The target is the 14 kDa phosphohistidine phosphatase from pig (Sus scrofa).

Target sequence: AAAADLAQIPDVDIDSDGVFKYVLIRVHAVSPPGTPAGESKEIVRGYKWAEYHADIYDKVSGEMQKKGIDCECLGGGRISHQSQDKKIHVYGYSMGYGRAQHSISTEKIKARYPDYSVTWADDGY

Starting antibody Fv, with heavy chain (HC) and light chain (LC) each numbered sequentially: VH: QVQLQESGPGLVKPSETLSLTCTVSGFSFREVGFHWVRQAPGKGLEWLGVILSDGRTNYNTPFTSRLTISVDTSKNQFSLKLSSVTAADTAVYYCARDMSFPLDHWGQGTLVTVSS VL: EIVLTQSPDFQSVTPKEKVTITCRASQSLFLNLHWYQQKPDQSPKLLIKHANELESGIPSRFSGSGSGTDFTLTINSLEAEDAATYYCQQDLKFPWTFGQGTKLEIK

Computed backbone of the complex, before any changes:
Amino acid sequence: AAAADLAQIPDVDIDSDGVFKYVLIRVHAVSPPGTPAGESKEIVRGYKWAEYHADIYDKVSGEMQKKGIDCECLGGGRISHQSQDKKIHVYGYSMGYGRAQHSISTEKIKARYPDYSVTWADDGY
Amino acid sequence: QVQLQESGPGLVKPSETLSLTCTVSGFSFREVGFHWVRQAPGKGLEWLGVILSDGRTNYNTPFTSRLTISVDTSKNQFSLKLSSVTAADTAVYYCARDMSFPLDHWGQGTLVTVSS
Amino acid sequence: EIVLTQSPDFQSVTPKEKVTITCRASQSLFLNLHWYQQKPDQSPKLLIKHANELESGIPSRFSGSGSGTDFTLTINSLEAEDAATYYCQQDLKFPWTFGQGTKLEIK
Repeated sequence: AAAADLAQIPDVDIDSDGVFKYVLIRVHAVSPPGTPAGESKEIVRGYKWAEYHADIYDKVSGEMQKKGIDCECLGGGRISHQSQDKKIHVYGYSMGYGRAQHSISTEKIKARYPDYSVTWADDGY
Repeated sequence: QVQLQESGPGLVKPSETLSLTCTVSGFSFREVGFHWVRQAPGKGLEWLGVILSDGRTNYNTPFTSRLTISVDTSKNQFSLKLSSVTAADTAVYYCARDMSFPLDHWGQGTLVTVSS
Repeated sequence: EIVLTQSPDFQSVTPKEKVTITCRASQSLFLNLHWYQQKPDQSPKLLIKHANELESGIPSRFSGSGSGTDFTLTINSLEAEDAATYYCQQDLKFPWTFGQGTKLEIK
């Protein structure tokens, strides 16, 4: 199969407003056997509908599999998103996947929301 | 239907260990926090600590040397042990749970009196 | 540790009046503030989660607002059954903390 184009995958897709679980995912373009490893990047996904971190990861990794993209969960946490105040806070961890490196998640989120105050902490869960 | 029920002795002698059990039903132990909260007579709510589904604990600062919270998934139970009790530990003790949301379900509470 | 200060400590109110209770945090909570109702001799009951989300089964006369350090619980037409003590609580950072409580009585 042809190598997937990672540029078409948004770096950040999170719900607006509320407090919800999130995961940090490394996506890998799958390379044909005998060729150099494909490129990778980190993406942030967080949704209010998710009861478990695995609900998010399973949904996203399933979608990526259909596009020839492998995934690795790099951990999780929670996001507090206040769209009216243009504030996002990233914290906590996933009991199943461990703590994401929130500094990475925050840099991705700042790029998507350049006019927001985006902060992180290794507090809570 | 989610249920939590505290059980244990209602009277504990000073210097001994207060031991309580919370029996739970109606939910998966996946990604759950199991909390103990107490309320001295006529006073407000005081968070004691939590044990998470992965076994990690976090205890309120005054209790770090005396408090142990544990979970037994085979019995659908989590427990509290508070050592070296005094009259100041007399309170209603509540167990409660969270699923990455606030404490949405509470037990009915059990009064523990510390008295000679 | 994050200190939550409620105001007032006590309020005597008339049925059908609007009641406002405030909670001030010692540092920003973003949206991580919750409200509980505790009637005499009962367990606390969750009313409002994440500052402004009404818990299922709670009457619509209850609402929450605010973010950061200043939060408000509003009861928009008090009923006699609303006589209780109300607590705010934060879960942003361990240790989790409660406000000192606000007791509402009916005149």

All the structures and binding outcomes here are computed predictions, and none has been measured.

## Variant 1: HC D54F

Q: What is the verdict on HC D54F?

A: Neutral, with predicted binding about level with the starting design, our first reference. The aspartate in CDR-H2 rests against target M95. Phenylalanine keeps that contact and reaches target Y93, while HC F101 gains contacts nearby. However, HC R56 loses touch with the same tyrosine, so gains and losses may cancel.

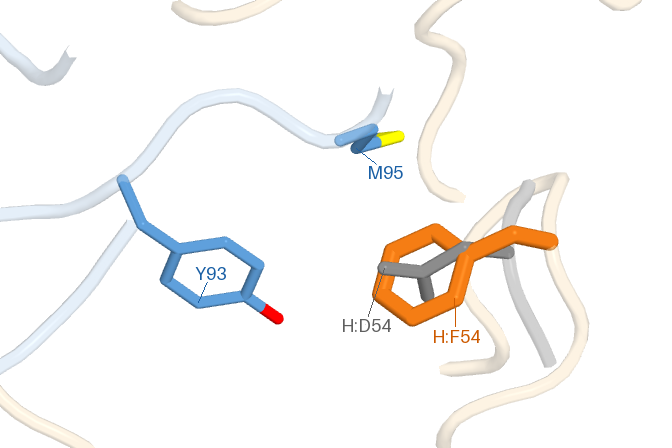
HC D54F beside target Y93 and M95, with the old side chain in gray, the new one in orange and target residues in blue. In every panel, a dashed line is a polar contact in that particular model; the text follows the consensus of the predictions, so the two can differ.

## Variant 2: HC L52F

Q: If HC L52F is made, does binding suffer?

A: Probably, though the prediction leaves some doubt. This CDR-H2 leucine nestles against target Y93, M95 and Y125. Phenylalanine loses target Y93, while HC D98 and LC W96 both let go of target Y125. The larger ring may fit awkwardly enough to disturb its neighbours.

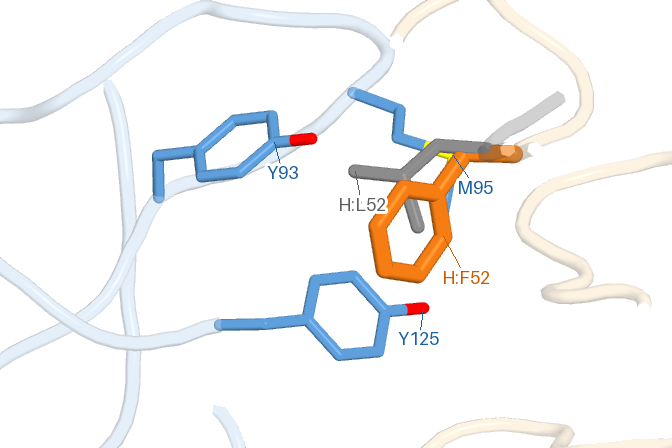
HC L52F with target Y93, M95 and Y125.

## Variant 3: HC R30I and L52F

Q: Does a variant with HC R30I and HC L52F bind less well than the reference?

A: Yes, it is predicted to bind less well. In CDR-H1, isoleucine leans on target Y52 as arginine does. The phenylalanine again misses target Y93, and the hydrogen bond from HC D98 to target Y125 again disappears, while backbone hydrogen bonds rearrange. The repeated losses cast suspicion on HC L52F, though HC R30I may contribute.

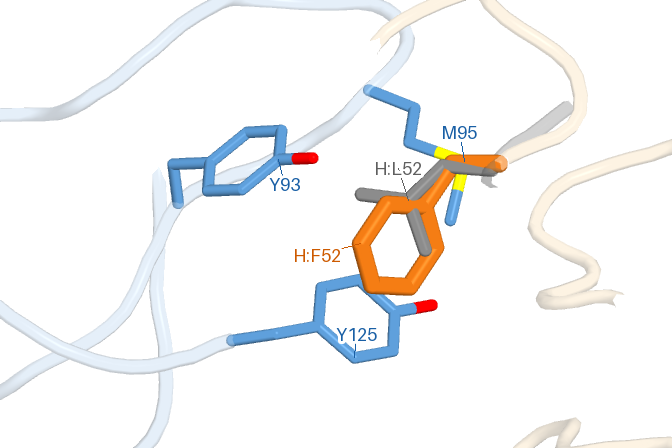
The HC L52F change in this pair, with target Y93, M95 and Y125.

## Variant 4: HC E31W and L52F

Q: Is binding lost with HC E31W and HC L52F?

A: Yes, predicted binding declines sharply. In the reference, HC E31 in CDR-H1 forms a salt bridge with target K21 and hydrogen-bonds to the side chain and backbone of target H53. Tryptophan cannot reproduce that carboxylate chemistry. The variant has no reliable modelled placement, however, so its contacts cannot tell us what each change costs.

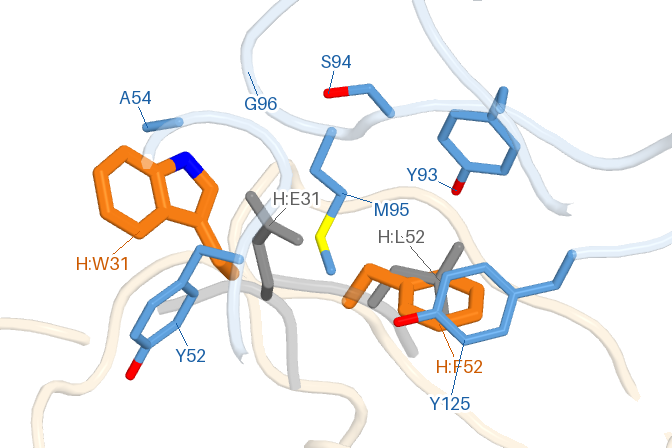
HC E31W and L52F, with target residues including Y52, Y93, M95 and Y125.

## Variant 5: HC E31L and LC F30Q

Q: Should I worry that HC E31L with LC F30Q might wreck binding?

A: Yes, binding is predicted to worsen greatly. Leucine removes the charge facing target K21, and glutamine replaces a CDR-L1 ring that lies against target H89. Either could matter, and the modelled complex is too uncertain to show what the new side chains do.

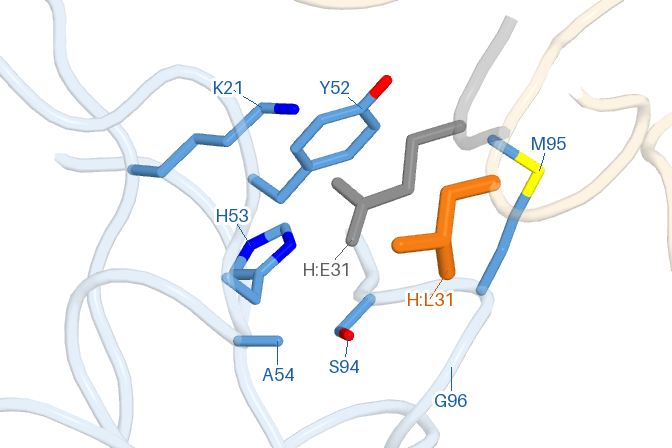
HC E31L from this pair, with target residues including K21, Y52, H53 and M95.

## Variant 6: HC E31Y

Q: What is the verdict on HC E31Y?

A: Strongly detrimental in the prediction. Tyrosine still lies against target Y52 and M95 and adds target G96, but the salt bridge to target K21 and the hydrogen bonds to target H53 vanish. HC R30, L52 and D54 also lose contacts. Aromatic surface appears to be a poor substitute for those polar bonds.

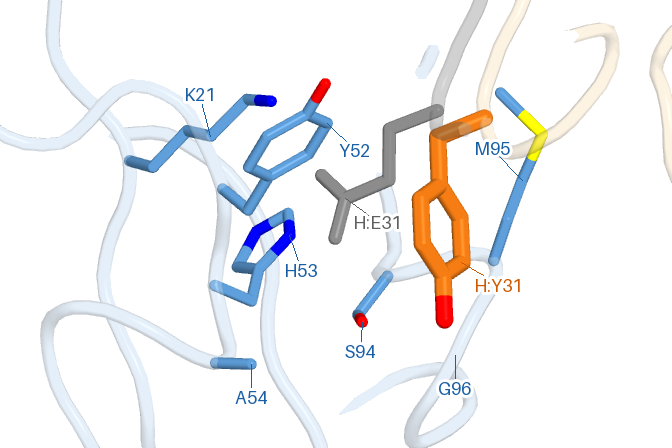
HC E31Y with target residues including K21, Y52, H53, M95 and G96.

## Variant 7: HC E31L

Q: Does HC E31L alone bind less well than the reference?

A: Yes, it is predicted to bind far less well. Leucine is close to glutamate in size and still touches target Y52 and M95, but it cannot make the polar bonds to target K21 and H53. This suggests that the missing carboxylate matters more than bulk. A large drop like that of variant 5 can therefore occur without LC F30Q.

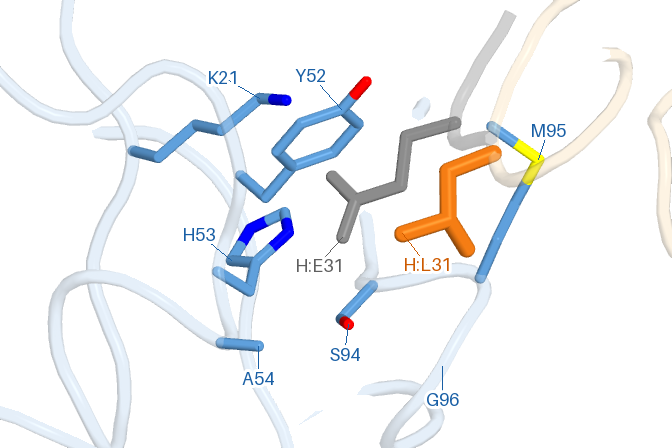
HC E31L alone, with target residues including K21, Y52, H53 and M95.

## Variant 8: HC R30K and R56T

Q: If HC R30K and HC R56T are made, does binding suffer?

A: No, it is expected to hold steady. Lysine preserves the contact with target Y52. Threonine in CDR-H2 removes a positive charge near target R99 but only grazes target Y93, so reduced repulsion may be offset by poorer packing. The starting design remains the reference.

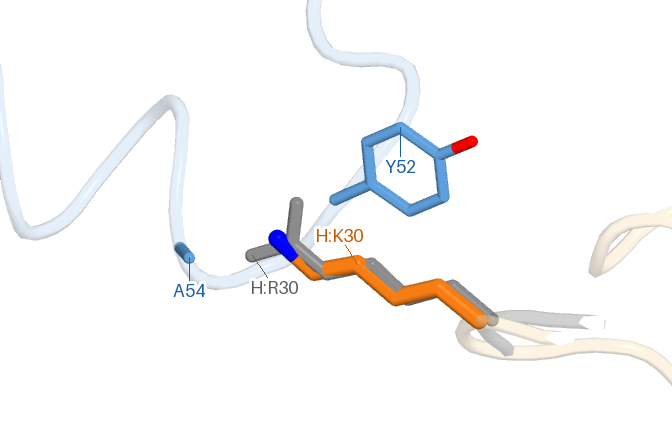
HC R30K with target Y52 and A54.

## Variant 9: HC S53I

Q: Is binding lost with HC S53I?

A: No, a slight gain is predicted, and this variant becomes the reference. Serine and isoleucine both only brush target M95 from CDR-H2, although HC E31 now also presses against target H53. The branched side chain may help settle the neighbouring loop, but the contacts offer little explanation.

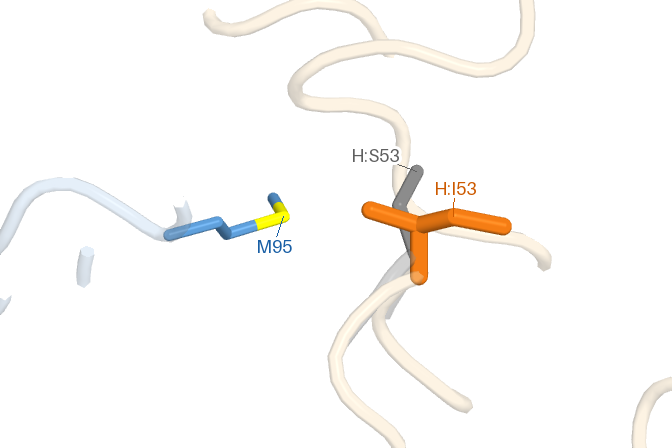
HC S53I with target M95.

## Variant 10: HC R56S

Q: Should I worry that HC R56S might wreck binding?

A: No, it seems to leave predicted binding alone. Arginine lies against target Y93, close to the like charge of target R99. Serine hydrogen-bonds to that tyrosine instead, and HC D54 does too. As with threonine, giving up both the charge and the long side chain looks like an even trade. The change is not kept.

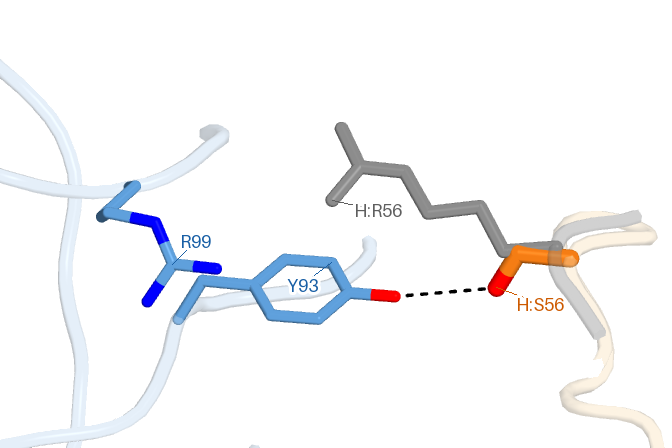
HC R56S with target Y93 and R99.

## Variant 11: HC N58D and P102S

Q: What is the verdict on HC N58D with HC P102S?

A: Beneficial for predicted binding, and both changes join the reference. Neither HC position 58 in CDR-H2 nor 102 in CDR-H3 touches the target consistently, before or after. Elsewhere, HC F101 settles against target K21 and Y125, and LC D91 gains a salt bridge to target R78. Removing proline may let CDR-H3 adjust, and aspartate may shift the local charge balance, but neither change is tested alone.

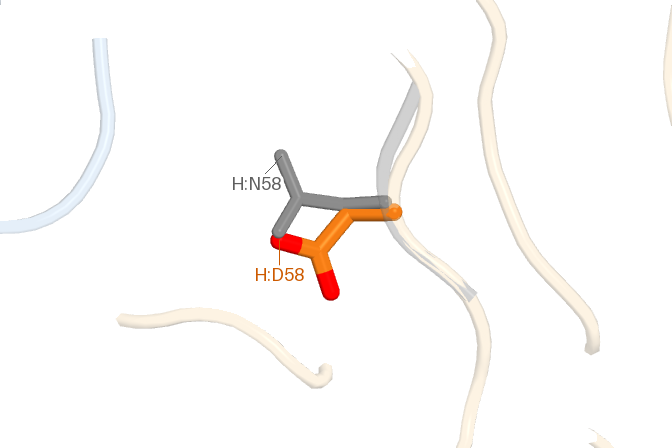
HC N58D, with no target residue close enough to be drawn.

## Variant 12: HC I53S

Q: If HC I53S restores the original serine, does binding suffer?

A: No, modelled binding holds steady. Either residue only skims target M95, and HC E31 gives up its added packing against target H53. The isoleucine's small benefit is not evident in this background, suggesting a minor role. The reference keeps HC I53.

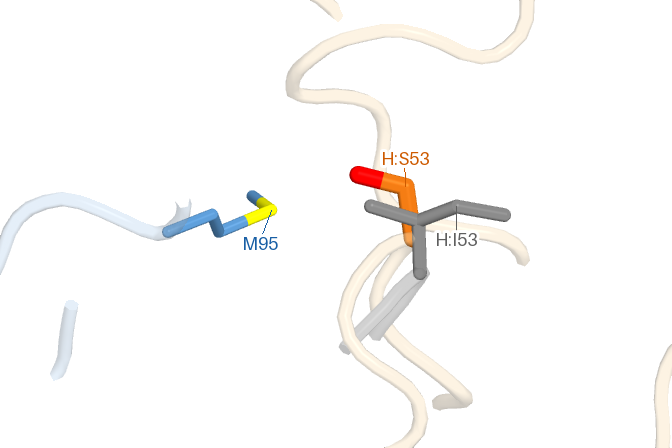
HC I53S with target M95.

## Variant 13: HC M99G and LC N32S

Q: Does a variant with HC M99G and LC N32S bind less well than the reference?

A: No, it is predicted to bind better, and it becomes the reference. Glycine in CDR-H3 gives up methionine's contacts with target E51 and Y52, while serine in CDR-L1 keeps asparagine's hydrogen bond to target Y91. These contacts do not explain the gain. Smaller residues might let the loops sit more comfortably, but the credit belongs to the pair.

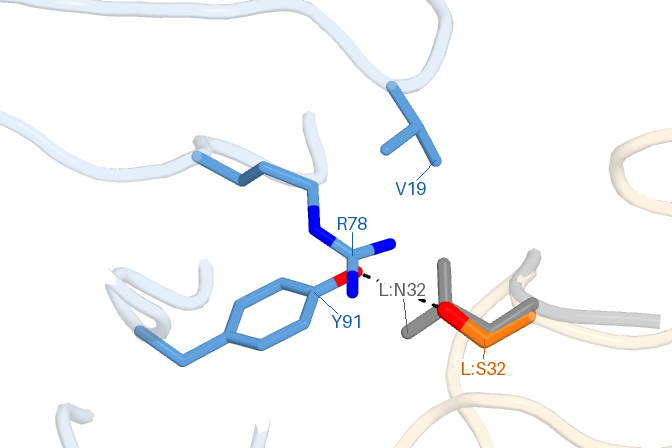
LC N32S with target V19, R78 and Y91.

## Variant 14: HC E31W and LC K93R

Q: Is binding lost with HC E31W and LC K93R?

A: Yes, predicted binding falls steeply, and neither change is kept. Arginine in CDR-L3 preserves lysine's packing and salt bridge with target D123. Tryptophan loses the bonds to target K21 and H53, making only a backbone hydrogen bond to target Y52, and contacts shift elsewhere. Given variants 6 and 7, losing the glutamate is the likelier cause.

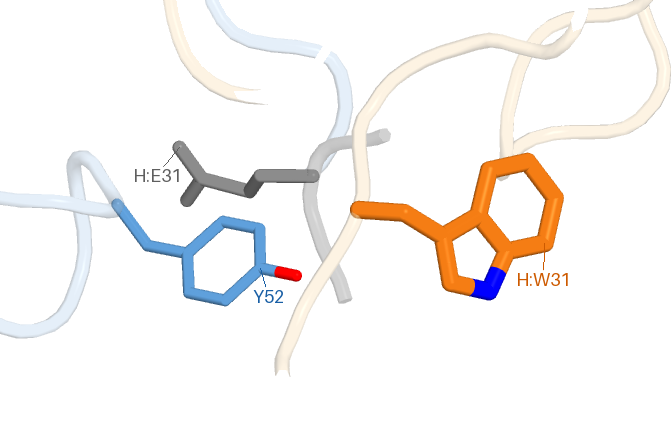
HC E31W with target Y52, the old binder overlaid on the new pose.

## The resulting design

Variant 13 is the best overall, with a confidently modelled interface and far better predicted binding than the start. It carries HC S53I, N58D, M99G and P102S, plus LC N32S.

Final sequence: VH: QVQLQESGPGLVKPSETLSLTCTVSGFSFREVGFHWVRQAPGKGLEWLGVILIDGRTDYNTPFTSRLTISVDTSKNQFSLKLSSVTAADTAVYYCARDGSFSLDHWGQGTLVTVSS VL: EIVLTQSPDFQSVTPKEKVTITCRASQSLFLSLHWYQQKPDQSPKLLIKHANELESGIPSRFSGSGSGTDFTLTINSLEAEDAATYYCQQDLKFPWTFGQGTKLEIK

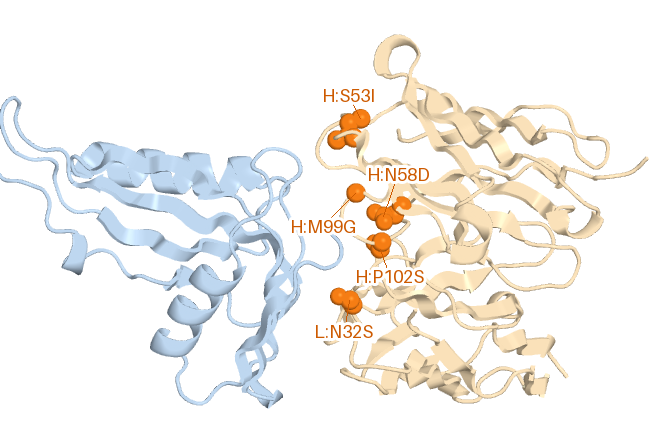
The whole final complex, with the target in pale blue, the binder in pale orange and side chains that differ from the start as orange spheres.

## What this target wants

Above all, the predictions favor glutamate at HC 31, where it pairs with target K21 and hydrogen-bonds to target H53. More tentatively, they favor leucine at HC 52, against target Y93, M95 and Y125.

They also favor small residues at HC 99, HC 102 and LC 32, along with aspartate at HC 58, although that evidence comes from paired changes. In the resulting model, the ring of HC F101 lies against target K21, R78 and Y125, and HC D98 hydrogen-bonds to target Y125.

The light chain supplies complementary charges: LC E53 meets target K48, LC D91 meets target R78 and LC K93 meets target D123. LC F30, L31, L92 and F94 add hydrophobic packing. None of these is changed alone, so their roles are inferred from the structure.

HC 53, 54 and 56 look fairly tolerant. The changes to avoid, according to the predictions, are a hydrophobic or aromatic replacement for HC E31 and, probably, a bulky ring at HC 52.